# Fitting a helical minibinder to ribosome-binding factor A

How does a helix grip a surface where greasy side chains, exposed backbone and charged groups lie side by side? Covering the greasy parts releases water, but every polar group buried along the way needs a new partner. This site on bacterial ribosome-binding factor A poses that problem to an 80-residue, three-helix minibinder. All structures and binding outcomes here are computed, not measured.

The target sequence: MGQVMGVSAKRHQRVADAIQEALAEILRRVKDPRVGMAAVTGVELSPDLRHARVRISVIGDEAERQRTMEGLEHARGFIRSELGRAVRLRHVPELDFRLDDSAAYSVRIAQILREIRPSDDVSAPGPDRAEASREEDAH

The starting binder: MTEREKIRLRLLNLARQYMEYVIQRTKDEALRRRFERKSRLLERLIRSIREGRESPFSEEEKLRIVRDVFYLAYAWRRRR

Predicted starting complex, target first:
Amino acid sequence: MGQVMGVSAKRHQRVADAIQEALAEILRRVKDPRVGMAAVTGVELSPDLRHARVRISVIGDEAERQRTMEGLEHARGFIRSELGRAVRLRHVPELDFRLDDSAAYSVRIAQILREIRPSDDVSAPGPDRAEASREEDAH
Amino acid sequence: MTEREKIRLRLLNLARQYMEYVIQRTKDEALRRRFERKSRLLERLIRSIREGRESPFSEEEKLRIVRDVFYLAYAWRRRR
């Protein structure tokens, strides 16, 4: 990142957003068994549009997170090829997958979820009793 | 759009992505159908927020949808 190219901040953000949305859909089609329950949480596009840092949040322990990142690295060529089809870009950026720091993210999720008490209207242990009852009633 | 609304939109998008993972991987057809219905609901909700339309759901209902999706996805993963 040696210089700012004077690219419109609005265009740059629009491209980054398009990439993020496309990558979220492409991730569904990655077939590598190492890739676990992962989601794209952010894309940071370099000023020259040649590199994209892709933040990935993974539900799982450290080994599952690491295995997922390995699977994404292995699938990088497929993912980049699919991105080129999904987003009309002059240059398809190189992808740099980075694990999202779950500590800061977990705090934000917890703040949102505290606004709704987790056991408000549920008297039974776990959600499967209430959900099973609702599903049966719907039939 | 407020900061809280931005965070909410990000959580809805995250919930959608995790739910899609379960849809693709589960062998339980009833769970798949249930998640597919929730996915369509989430898509409509996300679209309405992006377009600035009035949502048919209160803020509390939106958060409950997110919570339910995370709860089910997490429970499904632990059952493995």

At the outset, the binder's first helix lies against the target's Met37 to Val40, while its third helix reaches target Met37, Ile59 and Glu64. Mutations always refer to the binder, and each mutant is built on, and compared with, the best design so far.

## R34K

Binder Arg34, in helix 2, has no steady contact with the target. Is R34K an improvement?

No, predicted binding is on par. Lysine keeps the charge and finds no lasting partner either, which probably explains the tie. The starting design stays.

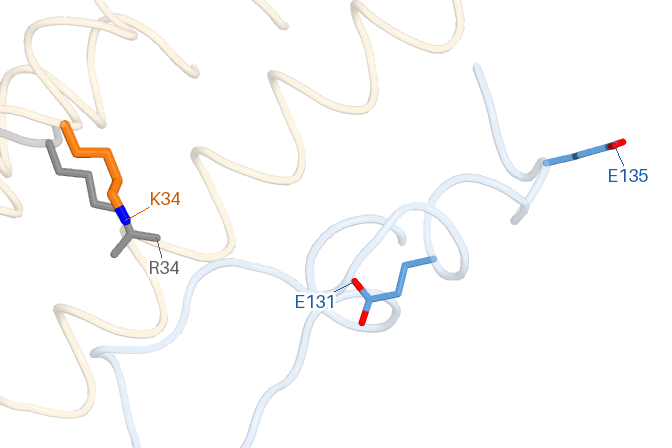
R34K near target Glu131 and Glu135, with the old side chain gray, the new one orange and target residues blue. The close-ups each come from a single predicted structure, whose polar contacts are dashed; some don't hold up in repeat predictions, and the text doesn't count them.

## R10Y and L11E

In helix 1, binder Arg10 grazes target Tyr105, and binder Leu11 brushes target Tyr105, Ile109 and Ile112. Before R10Y and L11E go on an order sheet, do they hurt binding?

No, they are predicted to help, and both are carried forward. In a shifted pose, Tyr10 rests against target Thr41 and Tyr105 and hydrogen-bonds to Asp100, while Glu11 lies against target Arg108. Binder Arg67 also pairs with target Glu115, and binder Phe70 meets target Ile59. Firmer contacts replacing glancing ones plausibly explain the gain, though neither mutation can claim it alone.

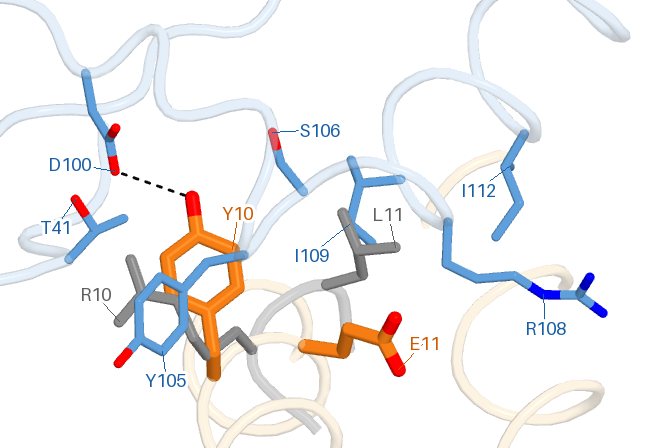
R10Y and L11E among target Thr41, Asp100, Tyr105 and Arg108.

## L63V and Y71F

On helix 3, binder Leu63 just reaches target Arg108, and binder Tyr71 leans on target Ile116. True or false: L63V with Y71F strengthens binding.

False; predicted binding is far weaker, and no reliable pose emerges. A β-branched valine may unsettle the helix, or the tyrosine hydroxyl may matter, but the modest original contacts do not explain so large a loss.

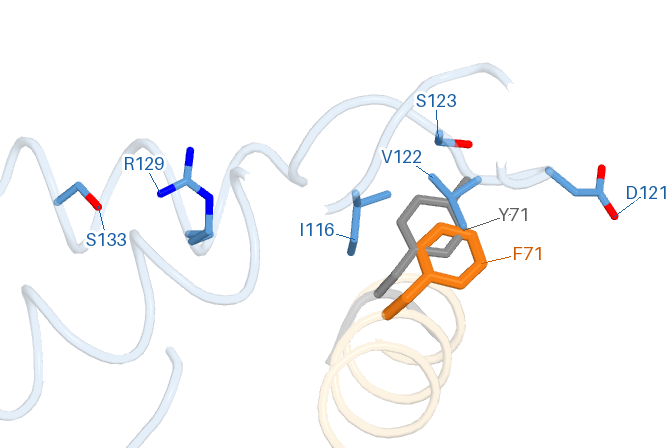
Y71F with target residues including Ile116, Asp121 and Val122.

## Q24D

Binder Gln24, in helix 1, lies against target Arg28. Does Q24D leave affinity unchanged?

No, predicted affinity increases, and Q24D is kept. Asp24 forms a salt bridge with target Arg28, and giving that positive charge a negative partner is the likely benefit. As the pose adjusts, binder Arg77 replaces binder Trp76 against target Met37, and binder Arg67 loses its bridge to target Glu115.

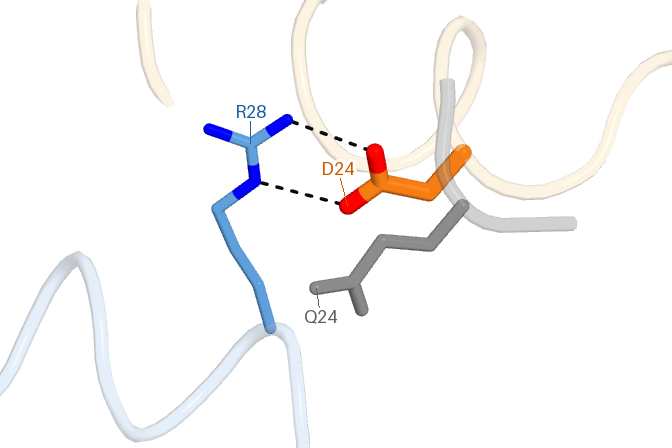
Q24D beside target Arg28.

## I7L and L14R

In helix 1, binder Ile7 has no steady partner, while binder Leu14 touches target Ile109. Do I7L and L14R make a weaker binder?

Yes, a far weaker one in the prediction, with no dependable placement on the target. Arginine may be hard to accommodate where leucine meets a nonpolar side chain, although this pair cannot separate the two mutations.

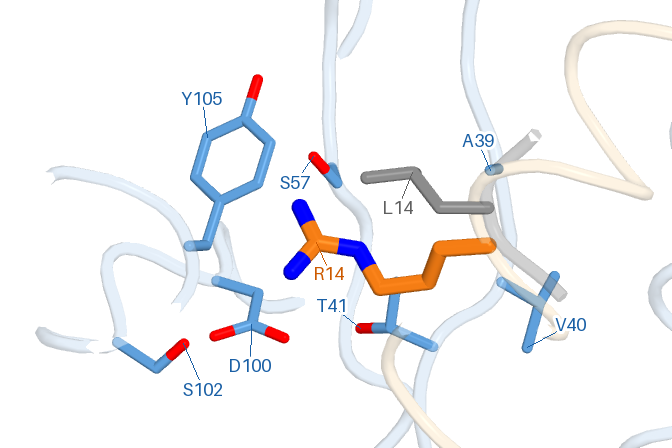
L14R laid onto the earlier design's pose, near target Ala39, Thr41, Ser57 and Tyr105.

## Y10H and L41E

Binder Tyr10 sits against target Thr41, Asp100 and Tyr105, hydrogen-bonding to the aspartate. Binder Leu41, in helix 2, makes no steady contact. Is the mutant with Y10H and L41E an improvement?

No, it is a predicted step backward. His10 touches and hydrogen-bonds to target Tyr105 but gives up Thr41 and Asp100, and binder Glu41 finds no partner. Histidine may be too short to reach where tyrosine does, though L41E could also disturb the binder's fold.

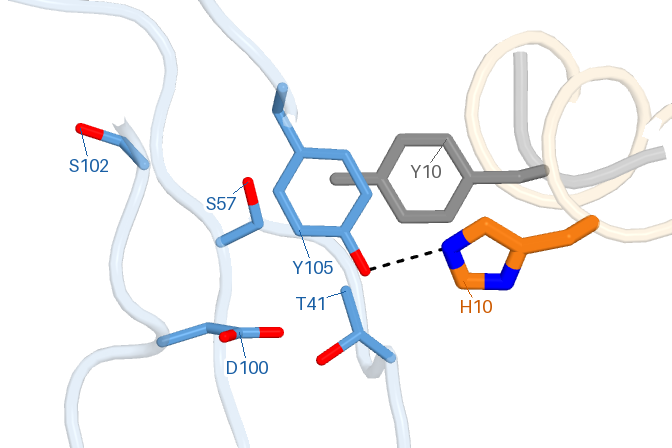
Y10H near target Thr41, Asp100 and Tyr105.

## L14M, R16E, Q17H and E20Q

Along helix 1, binder Leu14 touches target Ile109, Arg16 pairs with target Glu21, and Glu20 lies against target Arg28. Binder Gln17 fits against target Ala24, Ala39 and Val40, hydrogen-bonding to the valine's backbone. Before anyone orders L14M, R16E, Q17H and E20Q together, do they hurt binding?

Yes, modelled binding suffers badly, and the pose becomes uncertain. R16E would turn an attraction into a repulsion, and Q17H may break the backbone hydrogen bond, but the blame cannot be divided.

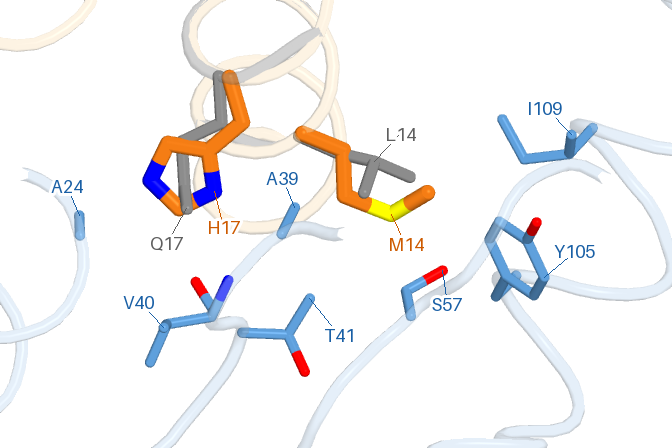
Q17H and L14M laid onto the earlier design's pose, near target Ala24, Ala39, Val40 and Ile109.

## Y18F and A73I

Binder Tyr18, in helix 1, nestles among target Met37, Ala38, Ala39 and Ile59, with hydrogen bonds to target Ser57 and the backbone of Ser57 and Ile59. Binder Ala73, in helix 3, skims target Met37. True or false: Y18F with A73I strengthens binding.

True, predicted binding improves, and both mutations stay. In a shifted pose, Phe18 keeps the same neighbors without the hydrogen bonds, and Ile73 presses against target Met37. Perhaps those bonds hardly repay the cost of taking a hydroxyl out of water, or perhaps the added nonpolar bulk at position 73 outweighs their loss.

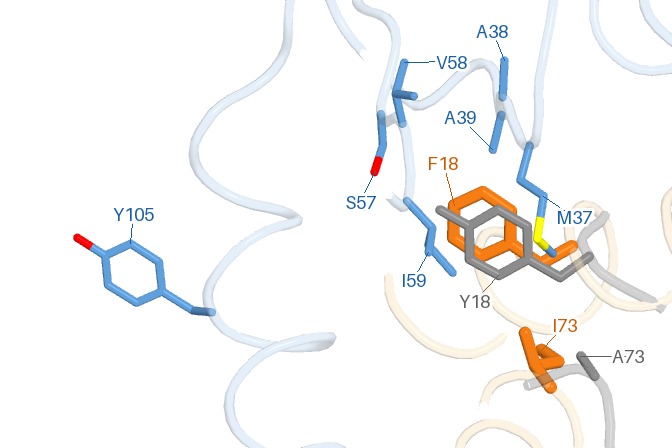
Y18F and A73I with target Met37, Ala38, Ala39, Ser57 and Ile59.

## R25L and Y74R

Binder Arg25, in helix 1, lightly touches target Val30, and binder Tyr74, in helix 3, rests on target Ile59. Do R25L and Y74R leave affinity intact?

No, computed affinity drops. Leu25 has no steady contact, and Arg74 only brushes target Glu115, Ile116 and Pro118. The pose moves, taking binder Ile73 off target Met37. Losing the aromatic cover over target Ile59 is a likely cause, though R25L may contribute.

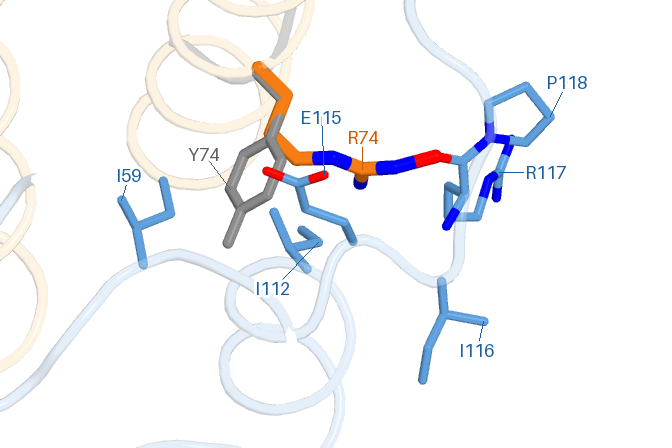
Y74R, with the old binder laid onto the new pose, near target Ile59, Glu115, Ile116 and Pro118.

## L14Q, Y21F, E60D and R77A

In helix 1, binder Leu14 now touches target Thr41, and binder Tyr21 covers target Gly36 and Met37. In helix 3, Glu60 has no steady partner, while Arg77 lies along target Ile59 and pairs with target Glu64. Do L14Q, Y21F, E60D and R77A weaken the binder?

Yes, it is predicted to be weaker. Gln14 meets target Ala39, Thr41 and Tyr105 and hydrogen-bonds to Ser57. Binder Phe21 keeps the tyrosine's contacts and Asp60 remains unengaged, but Ala77 loses the salt bridge and scarcely reaches target Ile59. That loss, or the cost of burying a polar glutamine, may outweigh the new contacts.

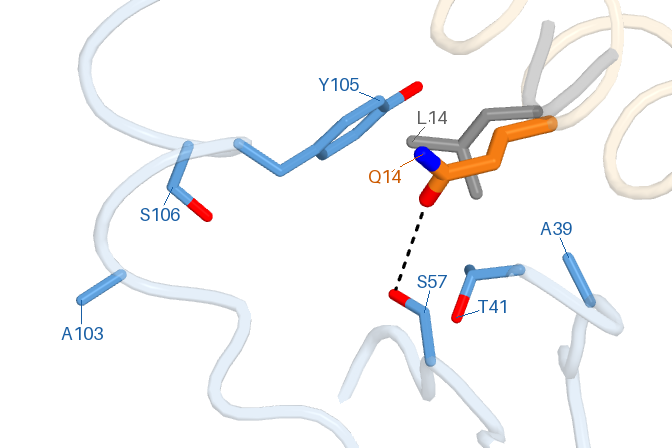
L14Q among target Ala39, Thr41, Ser57 and Tyr105.

## Y10D, Y21P, R25K and R78K

Binder Tyr10 touches target Thr41 and hydrogen-bonds to Asp100. Binder Tyr21 covers target Gly36 and Met37, binder Arg25 grazes target Val30, and Arg78 in helix 3 sits near the like charge of target Arg117. Is the mutant with Y10D, Y21P, R25K and R78K an improvement?

No, it is a large predicted step backward, leaving no trustworthy pose. Proline probably disrupts helix 1, and an aspartate at position 10 would face negatively charged target Asp100. The lysine swaps look milder, but none of these mutations is tested alone.

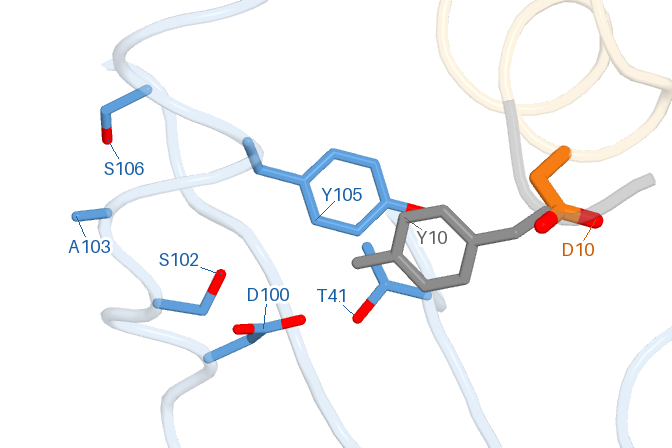
Y10D near target Thr41, Asp100 and Tyr105.

## Q17I and V22Y

In helix 1, binder Gln17 contacts target Ala24 and Ala39 and hydrogen-bonds to the Val40 backbone, while binder Val22 just reaches target Met37. Before Q17I and V22Y are ordered, should we expect them to hurt?

Yes, predicted binding suffers greatly, and the binder cannot be placed with confidence. Isoleucine's side chain offers that backbone no hydrogen bond, and tyrosine may crowd target Met37. Either could be responsible.

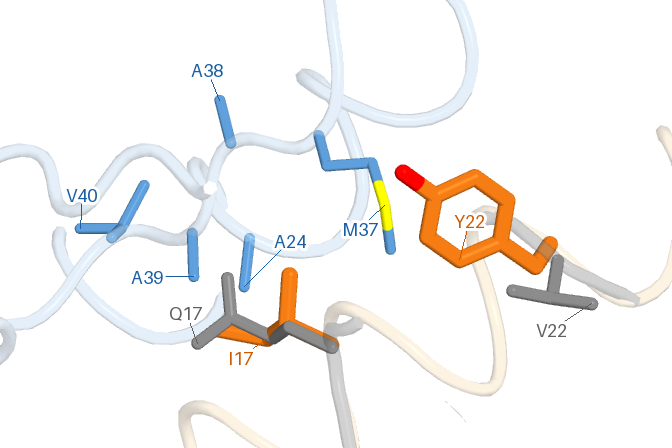
Q17I and V22Y laid onto the earlier design's pose, near target Ala24, Met37, Ala39 and Val40.

## I7L, Y21L, F57Y and R77H

Binder Ile7 and the binder's loop residue Phe57 have no steady contacts. Binder Tyr21 covers target Gly36 and Met37, and binder Arg77 touches target Ile59 and pairs with Glu64. True or false: I7L, Y21L, F57Y and R77H together strengthen binding.

True, computed binding improves, and all four are carried forward. Leu7 stays unengaged, but Leu21 fits against target Arg28, Met37 and Ala38, and binder Tyr57 reaches target Arg134. His77 retains target Ile59 and hydrogen-bonds to Glu64. Elsewhere, binder Arg25 bonds to the backbone of target Gly36, and binder Trp76 replaces Ile73 against target Met37. The gain may reflect a better fit at several places.

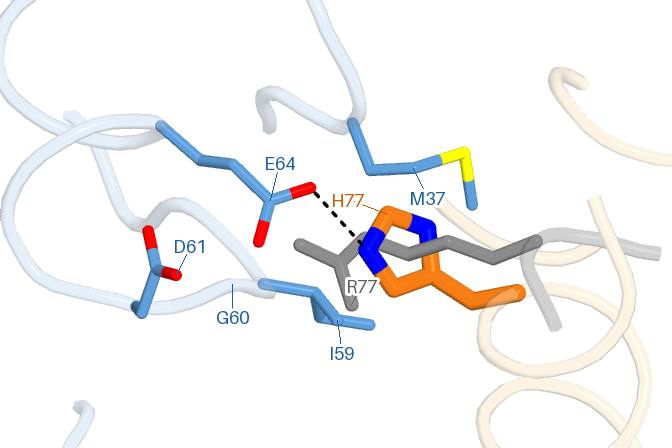
R77H with target Met37, Ile59 and Glu64.

## R4L and L14R

In helix 1, binder Arg4 has no steady partner, and Leu14 now only skims target Ala39, Thr41 and Ser57. Do R4L and L14R leave affinity intact?

No, predicted affinity drops steeply. Neither new side chain makes a lasting contact. The pose shifts, separating binder Tyr57 and Glu61 from target Arg134, and binder Ile65 from target Glu131. The binder may be moving to keep its Arg14 in water.

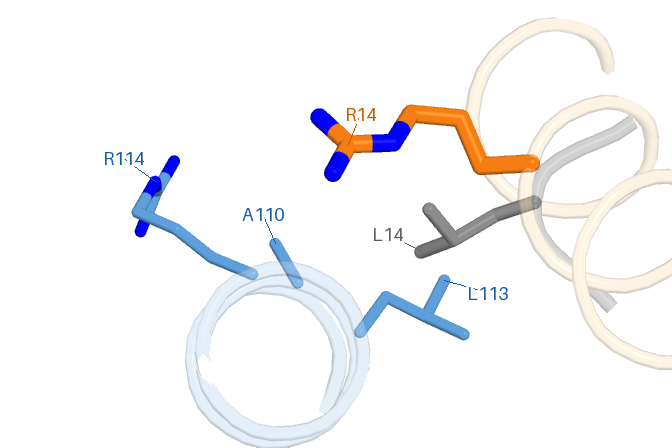
L14R, with the old binder laid onto the new pose, near target Ala110, Leu113 and Arg114.

## L63H

Binder Leu63, in helix 3, has no steady target contact at this stage. Does L63H make a weaker binder?

No, predicted binding is essentially unchanged, and the best design so far keeps leucine. His63 brushes target Arg108 and Glu115, while binder Ile65 loses target Glu131. Position 63 seems peripheral in this pose.

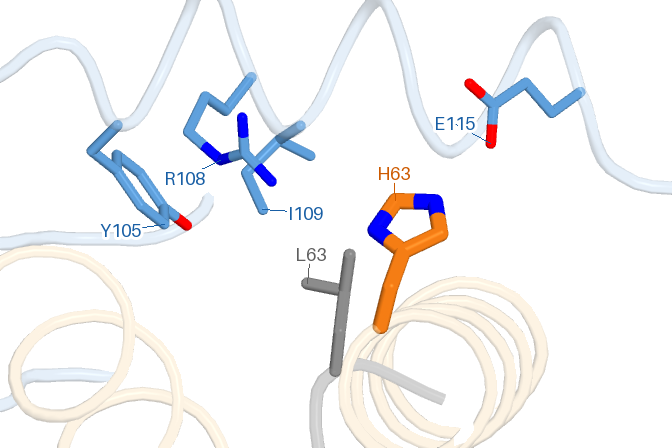
L63H near target Tyr105, Arg108, Ile109 and Glu115.

## L14R

Binder Leu14 makes only glancing contact with target Ala39, Thr41 and Ser57. Is L14R by itself an improvement?

No, predicted binding is far worse, with no reliable pose. This isolates the mutation shared by two earlier poor mutants: it is enough to do the damage alone. A long, charged side chain probably lacks room or a suitable partner against these target strands, so even a lightly touching position can be restrictive.

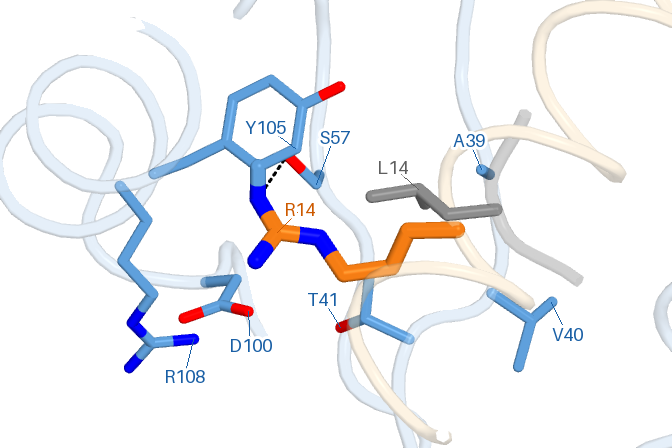
L14R among target Ala39, Thr41, Ser57 and Asp100.

## What this target wants

The best design overall carries I7L, R10Y, L11E, Y18F, Y21L, Q24D, F57Y, A73I and R77H. It is predicted to bind far better than the start, with a confidently modelled interface.

Its sequence: MTEREKLRLYELNLARQFMELVIDRTKDEALRRRFERKSRLLERLIRSIREGRESPYSEEEKLRIVRDVFYLIYAWHRRR

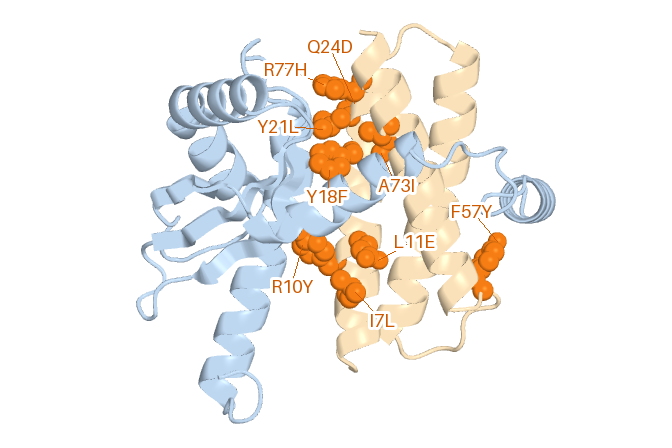
The whole final complex, with the target pale blue, the binder pale orange and side chains that differ from the start as orange spheres.

The predictions favor a nonpolar center: binder Phe18 and Leu21 over target Met37 and Ala38, supported by binder Tyr74 on target Ile59 and binder Trp76 on target Met37. Around it they favor well-placed hydrogen bonds, from binder Tyr10 to target Asp100 and from binder Gln17 to the backbone of target Val40. Binder position 77 appears to suit a side chain that can both touch target Ile59 and bond to Glu64.

At the edges, they favor complementary charges. Binder Glu20 and Asp24 pair with target Arg28, binder Arg34 and Lys38 with target Asp128, and binder Glu61 with target Arg134, which binder Tyr57 also touches. Only Asp24 has its benefit shown in isolation; the other preferences are inferred from grouped mutations and modelled contacts.

The clearest thing to avoid is arginine at binder position 14, where the best design keeps leucine. Less directly, the predictions argue against proline within helix 1, replacing Gln17, giving up the tyrosines at positions 10 and 74, and trimming position 77 to alanine.